# Minibinder variants against a Chryseobacterium lipocalin-like domain-containing protein

Target sequence: MGKIISIILLFILMSNCQSQQKNKDARSKPTLSAKNEAEYFLGSWKLIEKNYVDGTEKKIYPLHECMKKYTLVFEKEGGGIFLTKNYATGKDCSIKNSSGKIQVTINQSAFSYLDADLKRLDQYKILSPEKFAILYHDILEGKVREIEEVYEKQK

Starting binder, the first template: GLLELVERNPKVQRLIEEYLRVQGVDNPTPRQKRRLLERLMQRHLRSHHYDERDYEGPGREEVARVTAEFFRNFGIEVSPEEVYRIRKAR

Co-folded model of the target and the binder:
Amino acid sequence: MGKIISIILLFILMSNCQSQQKNKDARSKPTLSAKNEAEYFLGSWKLIEKNYVDGTEKKIYPLHECMKKYTLVFEKEGGGIFLTKNYATGKDCSIKNSSGKIQVTINQSAFSYLDADLKRLDQYKILSPEKFAILYHDILEGKVREIEEVYEKQK
Amino acid sequence: GLLELVERNPKVQRLIEEYLRVQGVDNPTPRQKRRLLERLMQRHLRSHHYDERDYEGPGREEVARVTAEFFRNFGIEVSPEEVYRIRKAR
């Protein structure tokens, strides 16, 4: 028991031929998964829906017209992943704004990055090949509520 | 302005403390609560198509309305006119 490097690692190794095939597949899949994580998020994503939780139900929070133009753009550059937040401001949503490129670390369940001087850790949930959600807390209608922002792949 | 609202309204205090508790901060200082409130307001303005620079620009009345909406999320009834007055009176 105490000599085990890792029970998970030892099980994989003890599955020898299947482990070799799984290791190749797992190595390909972790490489493809790491590439698929980067590939999945790469591109432009439009905010399409904002929800909040009230008890056991999700309720739709209506988006302001300018927020319907809110996009997240992920791109790979110099070995890193970068996020640009694009948003409209002004009376008729005509002023285009950009966060600039923000370096992001993407792990299995969260984006971590600095937005201006604020550390952000945004949890995410993949909903489909072309939709994911960002999950966070905010104060809404007199309560601390769980918020879900749904993004849809553009193009 | 914002400190007075936070200190005078126990509902705001409870909500900010609950928010910080969810984030792992159980005994927040007044400074932590004020900074959180400021960060949440800045996020609200940006998500509603404004930033801090617009308080002085041609859209300042709309920024005041969006700011009043932010405080209504906390259960604070503040008119946009009151927001504008507080921001201007320094």

All structures and effects described here were predicted by computer and, though plausible, were not verified by experiment.

1. The first candidate changed R to F at binder position 43 and E to K at position 69. R43, in helix 3, lay against target Y136 and formed a salt bridge with D138, close to the like-charged R120. E69 had no steady target contact. Our read on the pair: probably no real difference in predicted affinity. Neither new residue engaged the target, and the binder shifted, losing hydrogen bonds to target H137 and H64. Relief from repulsion by R120 may have offset the losses.

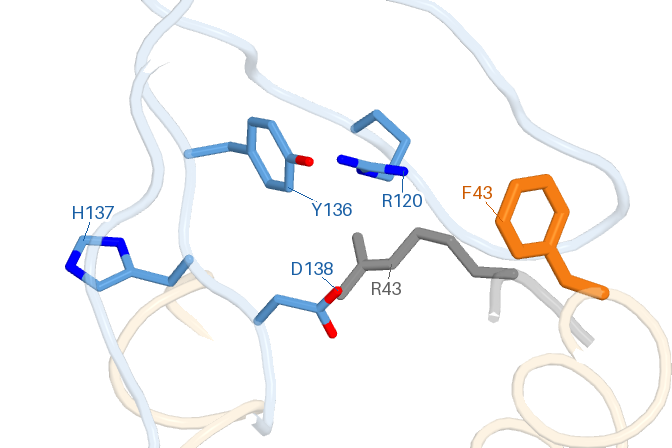
R to F at position 43 with target R120, Y136, H137 and D138 (old side chain gray, new one orange, target residues blue). Each close-up shows one of several predicted models, with close polar atoms joined by dashes; the text goes by what most predictions agree on, which may be fewer bonds.

2. This candidate changed L to P at position 40 and R to P at position 43, replacing residues that touched target I139 and target Y136 and D138, respectively. With both adopted, the target was predicted to be held about equally tightly. P40 made no steady contact and P43 met target Y87. Proline usually strains a helix, but the binder repositioned, and a new salt bridge from its R35 to target D117 perhaps compensated.

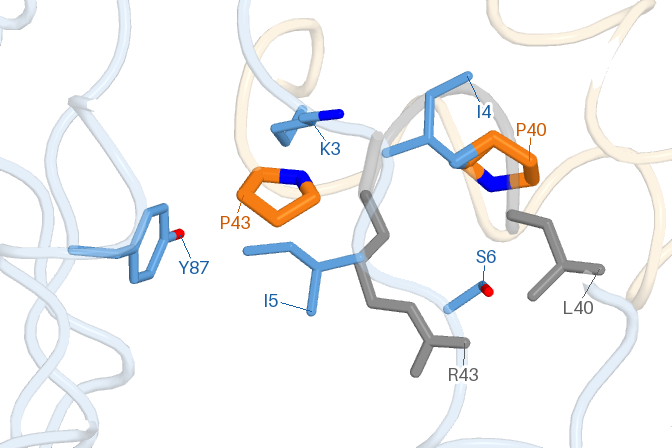
L to P at position 40 and R to P at position 43, the old binder overlaid on the new pose, with target K3, I4, I5, S6 and Y87.

3. The substitutions were L to A at position 36 and H to A at position 48, both in helix 3. L36 had no lasting target contact, and H48 only grazed target Y61 and H64. The resulting binder was predicted to grip more firmly and became the template. Neither alanine made a steady contact, but binder R43 settled against target D138, and binder D54 against target G90. Smaller side chains may have let the helix seat better.

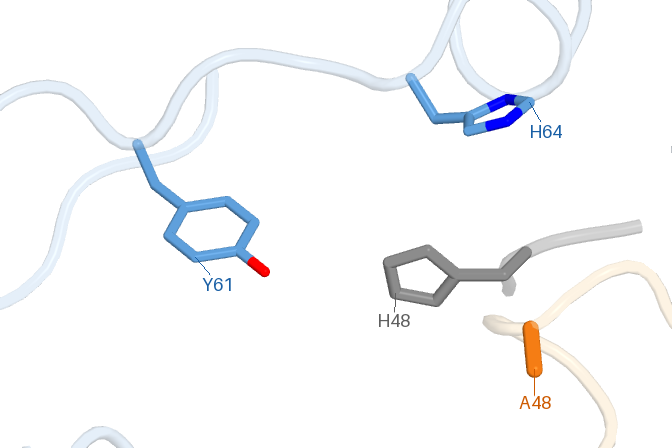
H to A at position 48 with target Y61 and H64.

4. This candidate changed R to A at position 39, D to S at position 51 and G to S at position 75. R39 touched target L118 near R120, D51 hydrogen-bonded to target T89 and touched I95, and G75 brushed target G142. Our read: probably a large loss in predicted affinity. The binder could not be placed reliably on the target, so its contacts offered no explanation and no single substitution could be blamed.

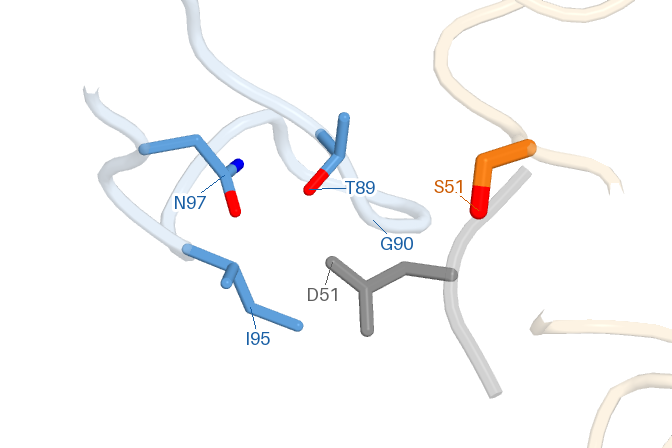
D to S at position 51, overlaid on the template's pose, with target T89, G90, I95 and N97.

5. R to K at position 72, in helix 5, came with G to L at loop position 75. R72 had skimmed target E141 and G142, and G75 only the latter. With these in place, the target was expected to be held about as tightly as before. K72 made no steady contact. L75 rested on target E141 and G142, while binder N73 lost its backbone hydrogen bond to E141, possibly an even trade.

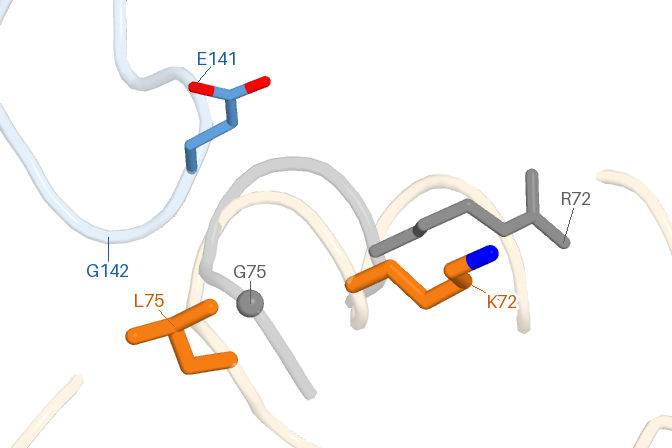
R to K at position 72 and G to L at position 75 with target E141 and G142.

6. This candidate changed E to R at position 18, H to G at position 49 and N to R at position 73. E18 touched target V144. H49 touched target H64, C66 and M67 and shared a backbone hydrogen bond with G90, as N73 did with target E141 and G142. Together the substitutions gave a firmer predicted grip, and all were carried into the template. R18 kept the V144 contact and G49 the G90 bond. R73 kept the G142 bond, formed a salt bridge with target D138, hydrogen-bonded to Y61 and the I139 backbone, and lay along I139 and L140. That network plausibly helped, although this candidate did not isolate it.

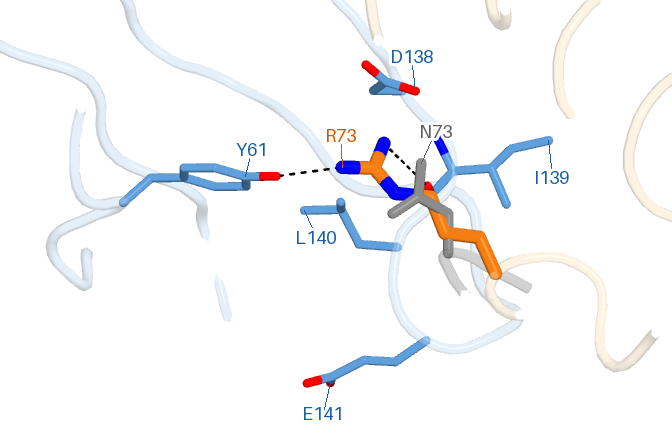
N to R at position 73 with target Y61, D138, I139, L140 and E141.

7. R to N at position 73 restored the starting residue in place of the arginine that reached target Y61, D138, I139, L140 and G142. Our read on this reversal: probably a steep drop in modelled affinity. N73 touched only target I139, and the binder shifted. Asparagine is short and neutral, so it presumably could neither span the site nor complement its acidic residue.

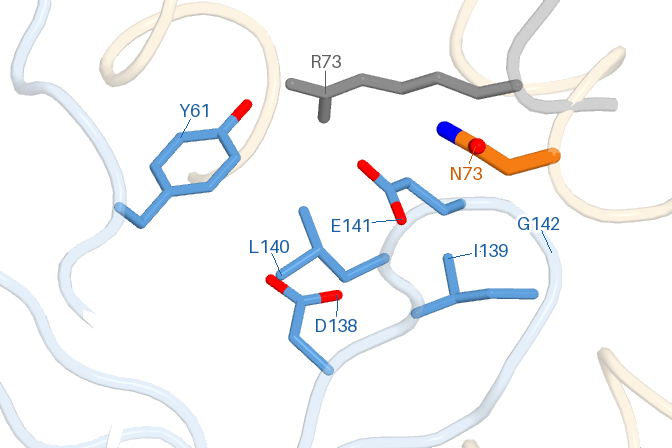
R to N at position 73 with target Y61 and D138 through G142.

8. The substitution was A to H at position 48, where the alanine's backbone hydrogen-bonded to target H64. With histidine restored, the target was predicted to be held far more weakly. The backbone bond survived, but helix 2 rearranged its contacts: binder L15 left target I139 and G142, and binder Y19 left target H137. Bulk at position 48 may have disturbed the binder's overall seating, which would also fit candidate 3.

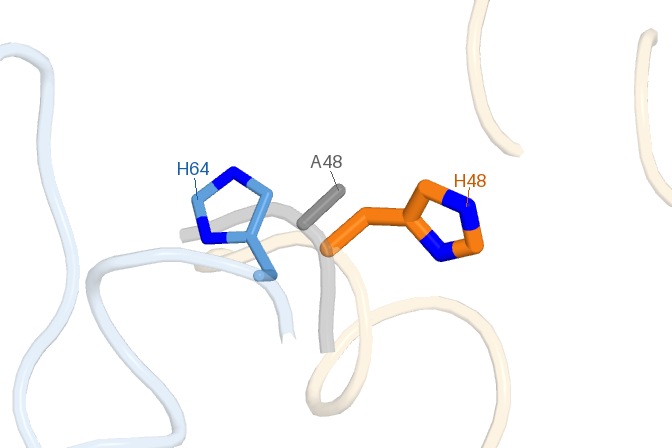
A to H at position 48 with target H64.

9. R to L at position 73 put a nonpolar side chain where arginine had bonded to target Y61, D138 and I139. This yielded a binder with a much looser predicted grip than the template. L73 retained only the contact with target L140 and the backbone bond to G142. Taken with candidate 7, this suggested that the site depended on arginine's charged, hydrogen-bonding tip.

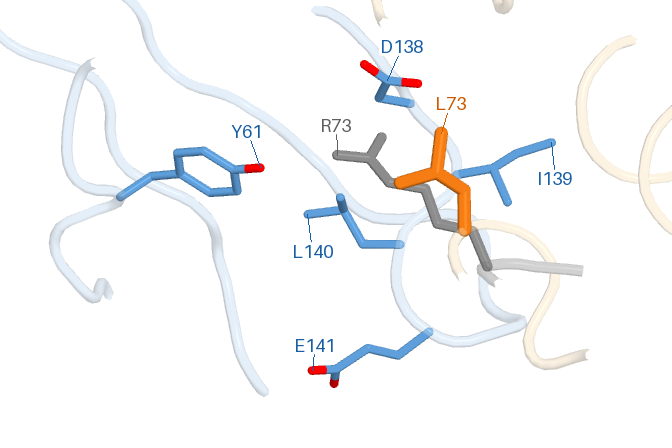
R to L at position 73 with target Y61, D138, I139, L140 and E141.

10. This candidate changed R to N at position 53, in helix 4, where arginine hydrogen-bonded to target N97. Our read: probably a large loss in computed affinity. N53 found no steady partner, and binder R35 no longer rested against target D115. Asparagine can also form hydrogen bonds, but was likely too short to reach.

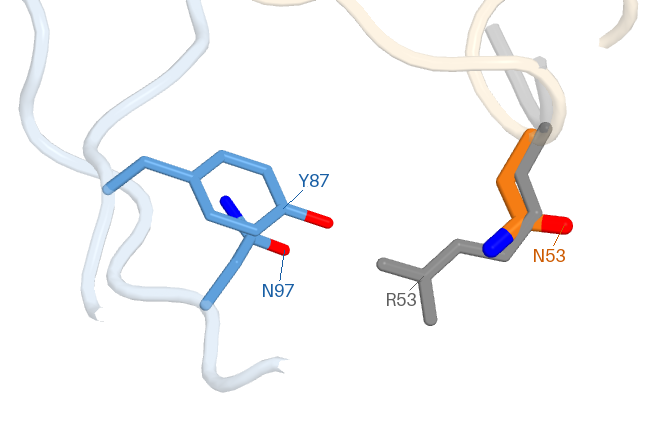
R to N at position 53 with target Y87 and N97.

11. V to A at position 12 altered a helix 2 residue with no steady target contact. With alanine adopted, the target was predicted to be held more tightly, and this candidate became the template. A12 did not engage the target either, and binder L40 lost its contact with target I139. The contacts did not explain the gain.

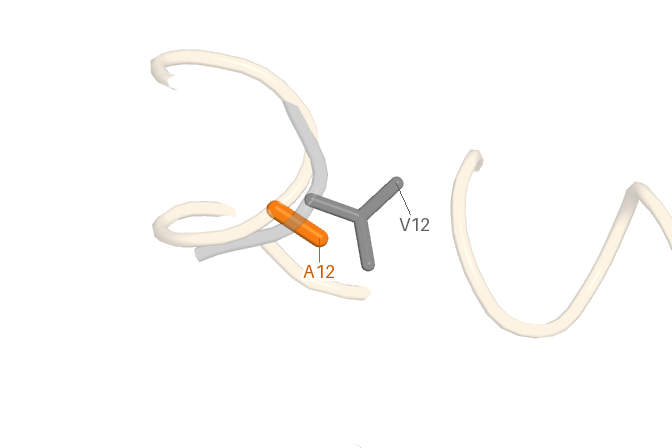
V to A at position 12, with no target residue near enough to draw.

12. The substitution was Q to D at position 23, in helix 2, where glutamine just reached target R120. The resulting binder was modelled to grip about as firmly as the template. D23 formed a salt bridge with target R120 and a hydrogen bond to H137, and binder Y19 also bonded to R120. The cost of stripping water from these groups may have cancelled the benefit.

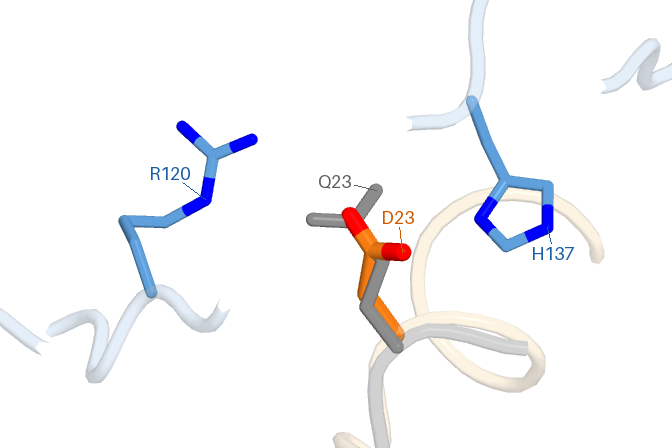
Q to D at position 23 with target R120 and H137.

13. This candidate changed R to F at position 31, R to N at position 43 and A to L at position 48. R31 grazed target D117, R43 engaged target Y136, H137 and D138, and A48 bonded to target H64. Our read on the set: it was predicted to have much lower affinity. F31 and N43 made no steady contact, while L48 kept the backbone bond and pressed against H64. Binder Q32 lost target D117 and L118, and binder R35 lost its salt bridge to target D115. Bulk at position 48 was a plausible cause, but was not isolated.

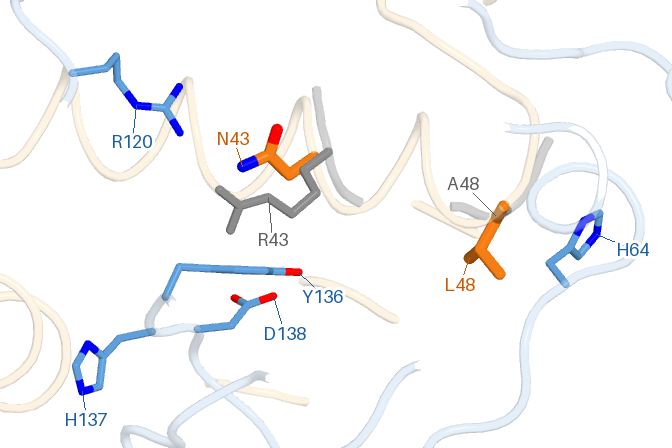
R to N at position 43 and A to L at position 48 with target H64, R120, Y136, H137 and D138.

14. R to P at position 39 replaced a helix 3 residue that formed a salt bridge with target D115. With proline there, the target was expected to be held far more weakly. P39 only brushed target R120, binder Q32 lost target D117 and L118, and binder R35 lost its bridge to D115. Beyond removing a charge, proline may have distorted this stretch of helix.

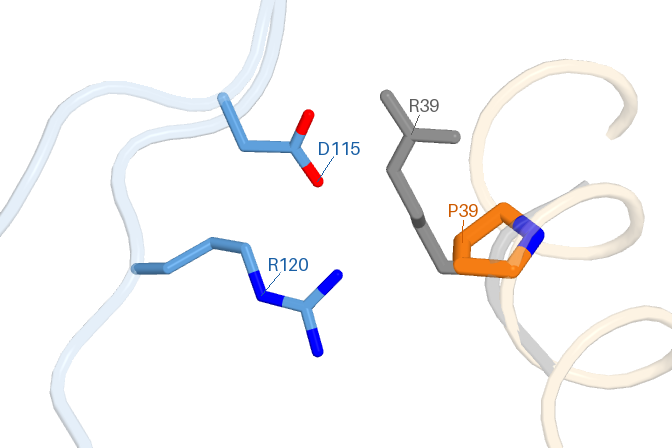
R to P at position 39 with target D115 and R120.

15. G to S at position 1 changed the binder's N-terminal residue, which had no lasting target contact. The predicted grip was about as firm as the template's. Serine made no steady contact either, as expected of a terminus away from the interface.

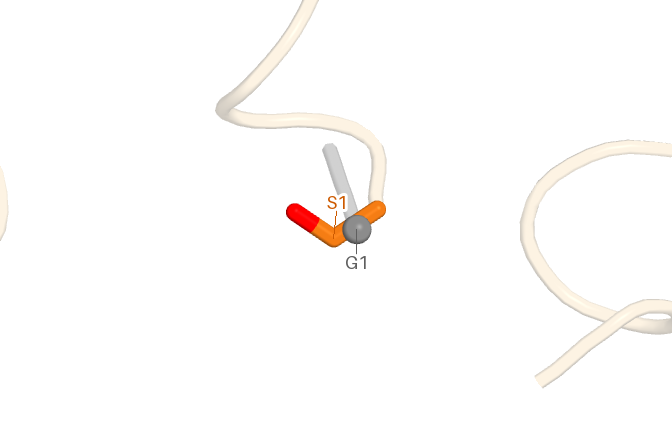
G to S at position 1, with no target residue near enough to draw.

16. This candidate changed Q to G at position 23 and R to Y at position 43. Q23 skimmed target R120, and R43 engaged target Y136, H137 and D138. Our read: probably no real difference in modelled affinity. G23 had no steady partner, but Y43 touched target M67 and hydrogen-bonded to E149, and binder S47 also met M67. These contacts may have stood in for those of arginine.

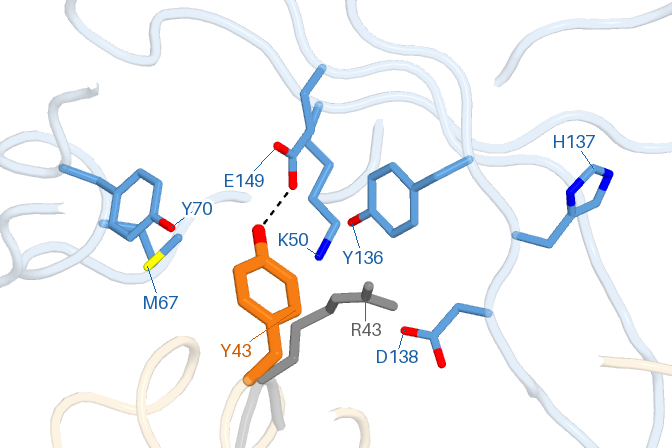
R to Y at position 43 with target K50, M67, Y70, Y136, H137, D138 and E149.

17. The substitutions were R to E at position 35, R to Y at position 43 and A to I at position 48. R35 touched target L118 and formed a salt bridge with D115, R43 engaged target Y136 through D138, and A48 bonded to target H64. They yielded a binder predicted to grip much less firmly. In a shifted pose, E35 sat against the like-charged target D117, Y43 bonded to target D115, and I48 leaned on target H64. Charge repulsion and bulk at position 48 could each have contributed.

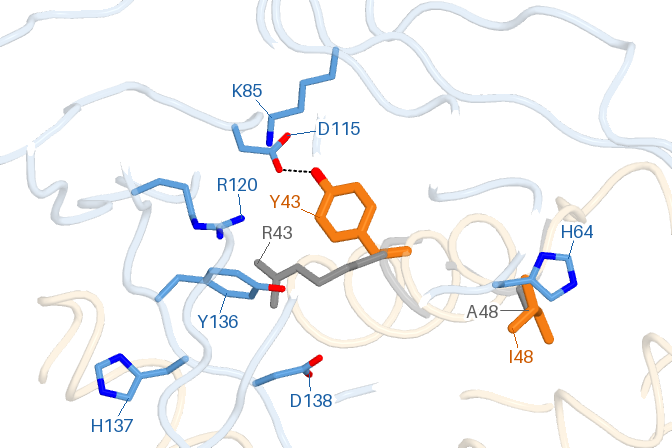
R to Y at position 43 and A to I at position 48 with target H64, K85, D115, R120 and Y136 through D138.

Candidate 11, which also carried the substitutions of candidates 3 and 6, ranked best overall and was predicted to bind far better than the starting binder.

Its sequence: GLLELVERNPKAQRLIERYLRVQGVDNPTPRQKRRALERLMQRHLRSAGYDERDYEGPGREEVARVTAEFFRRFGIEVSPEEVYRIRKAR

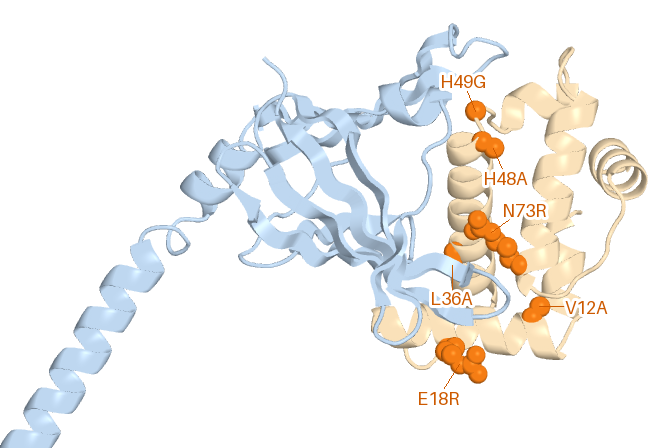
The final complex, with the target pale blue, the binder pale orange and side chains that differ from the start as orange spheres.

The predictions favored arginine at binder position 73, long enough to lie along target I139 while bonding to Y61 and D138. Neither asparagine nor leucine could replace it. They also favored arginine at position 53, reaching target N97, and an intact helix 3 presenting R35 and R39 to target D115, although charge alone was never tested there. Binder L15, Y19 and F74 supplied nonpolar contact around target I139, but were not varied.

Position 48, beside target H64, did best with a small alanine, whereas positions 23 and 43 appeared tolerant even when salt bridges came or went. The predictions argued against bulk at position 48, proline at position 39, shorter neutral side chains at positions 53 and 73 and, less certainly, an acidic residue at position 35 facing target D115 and D117.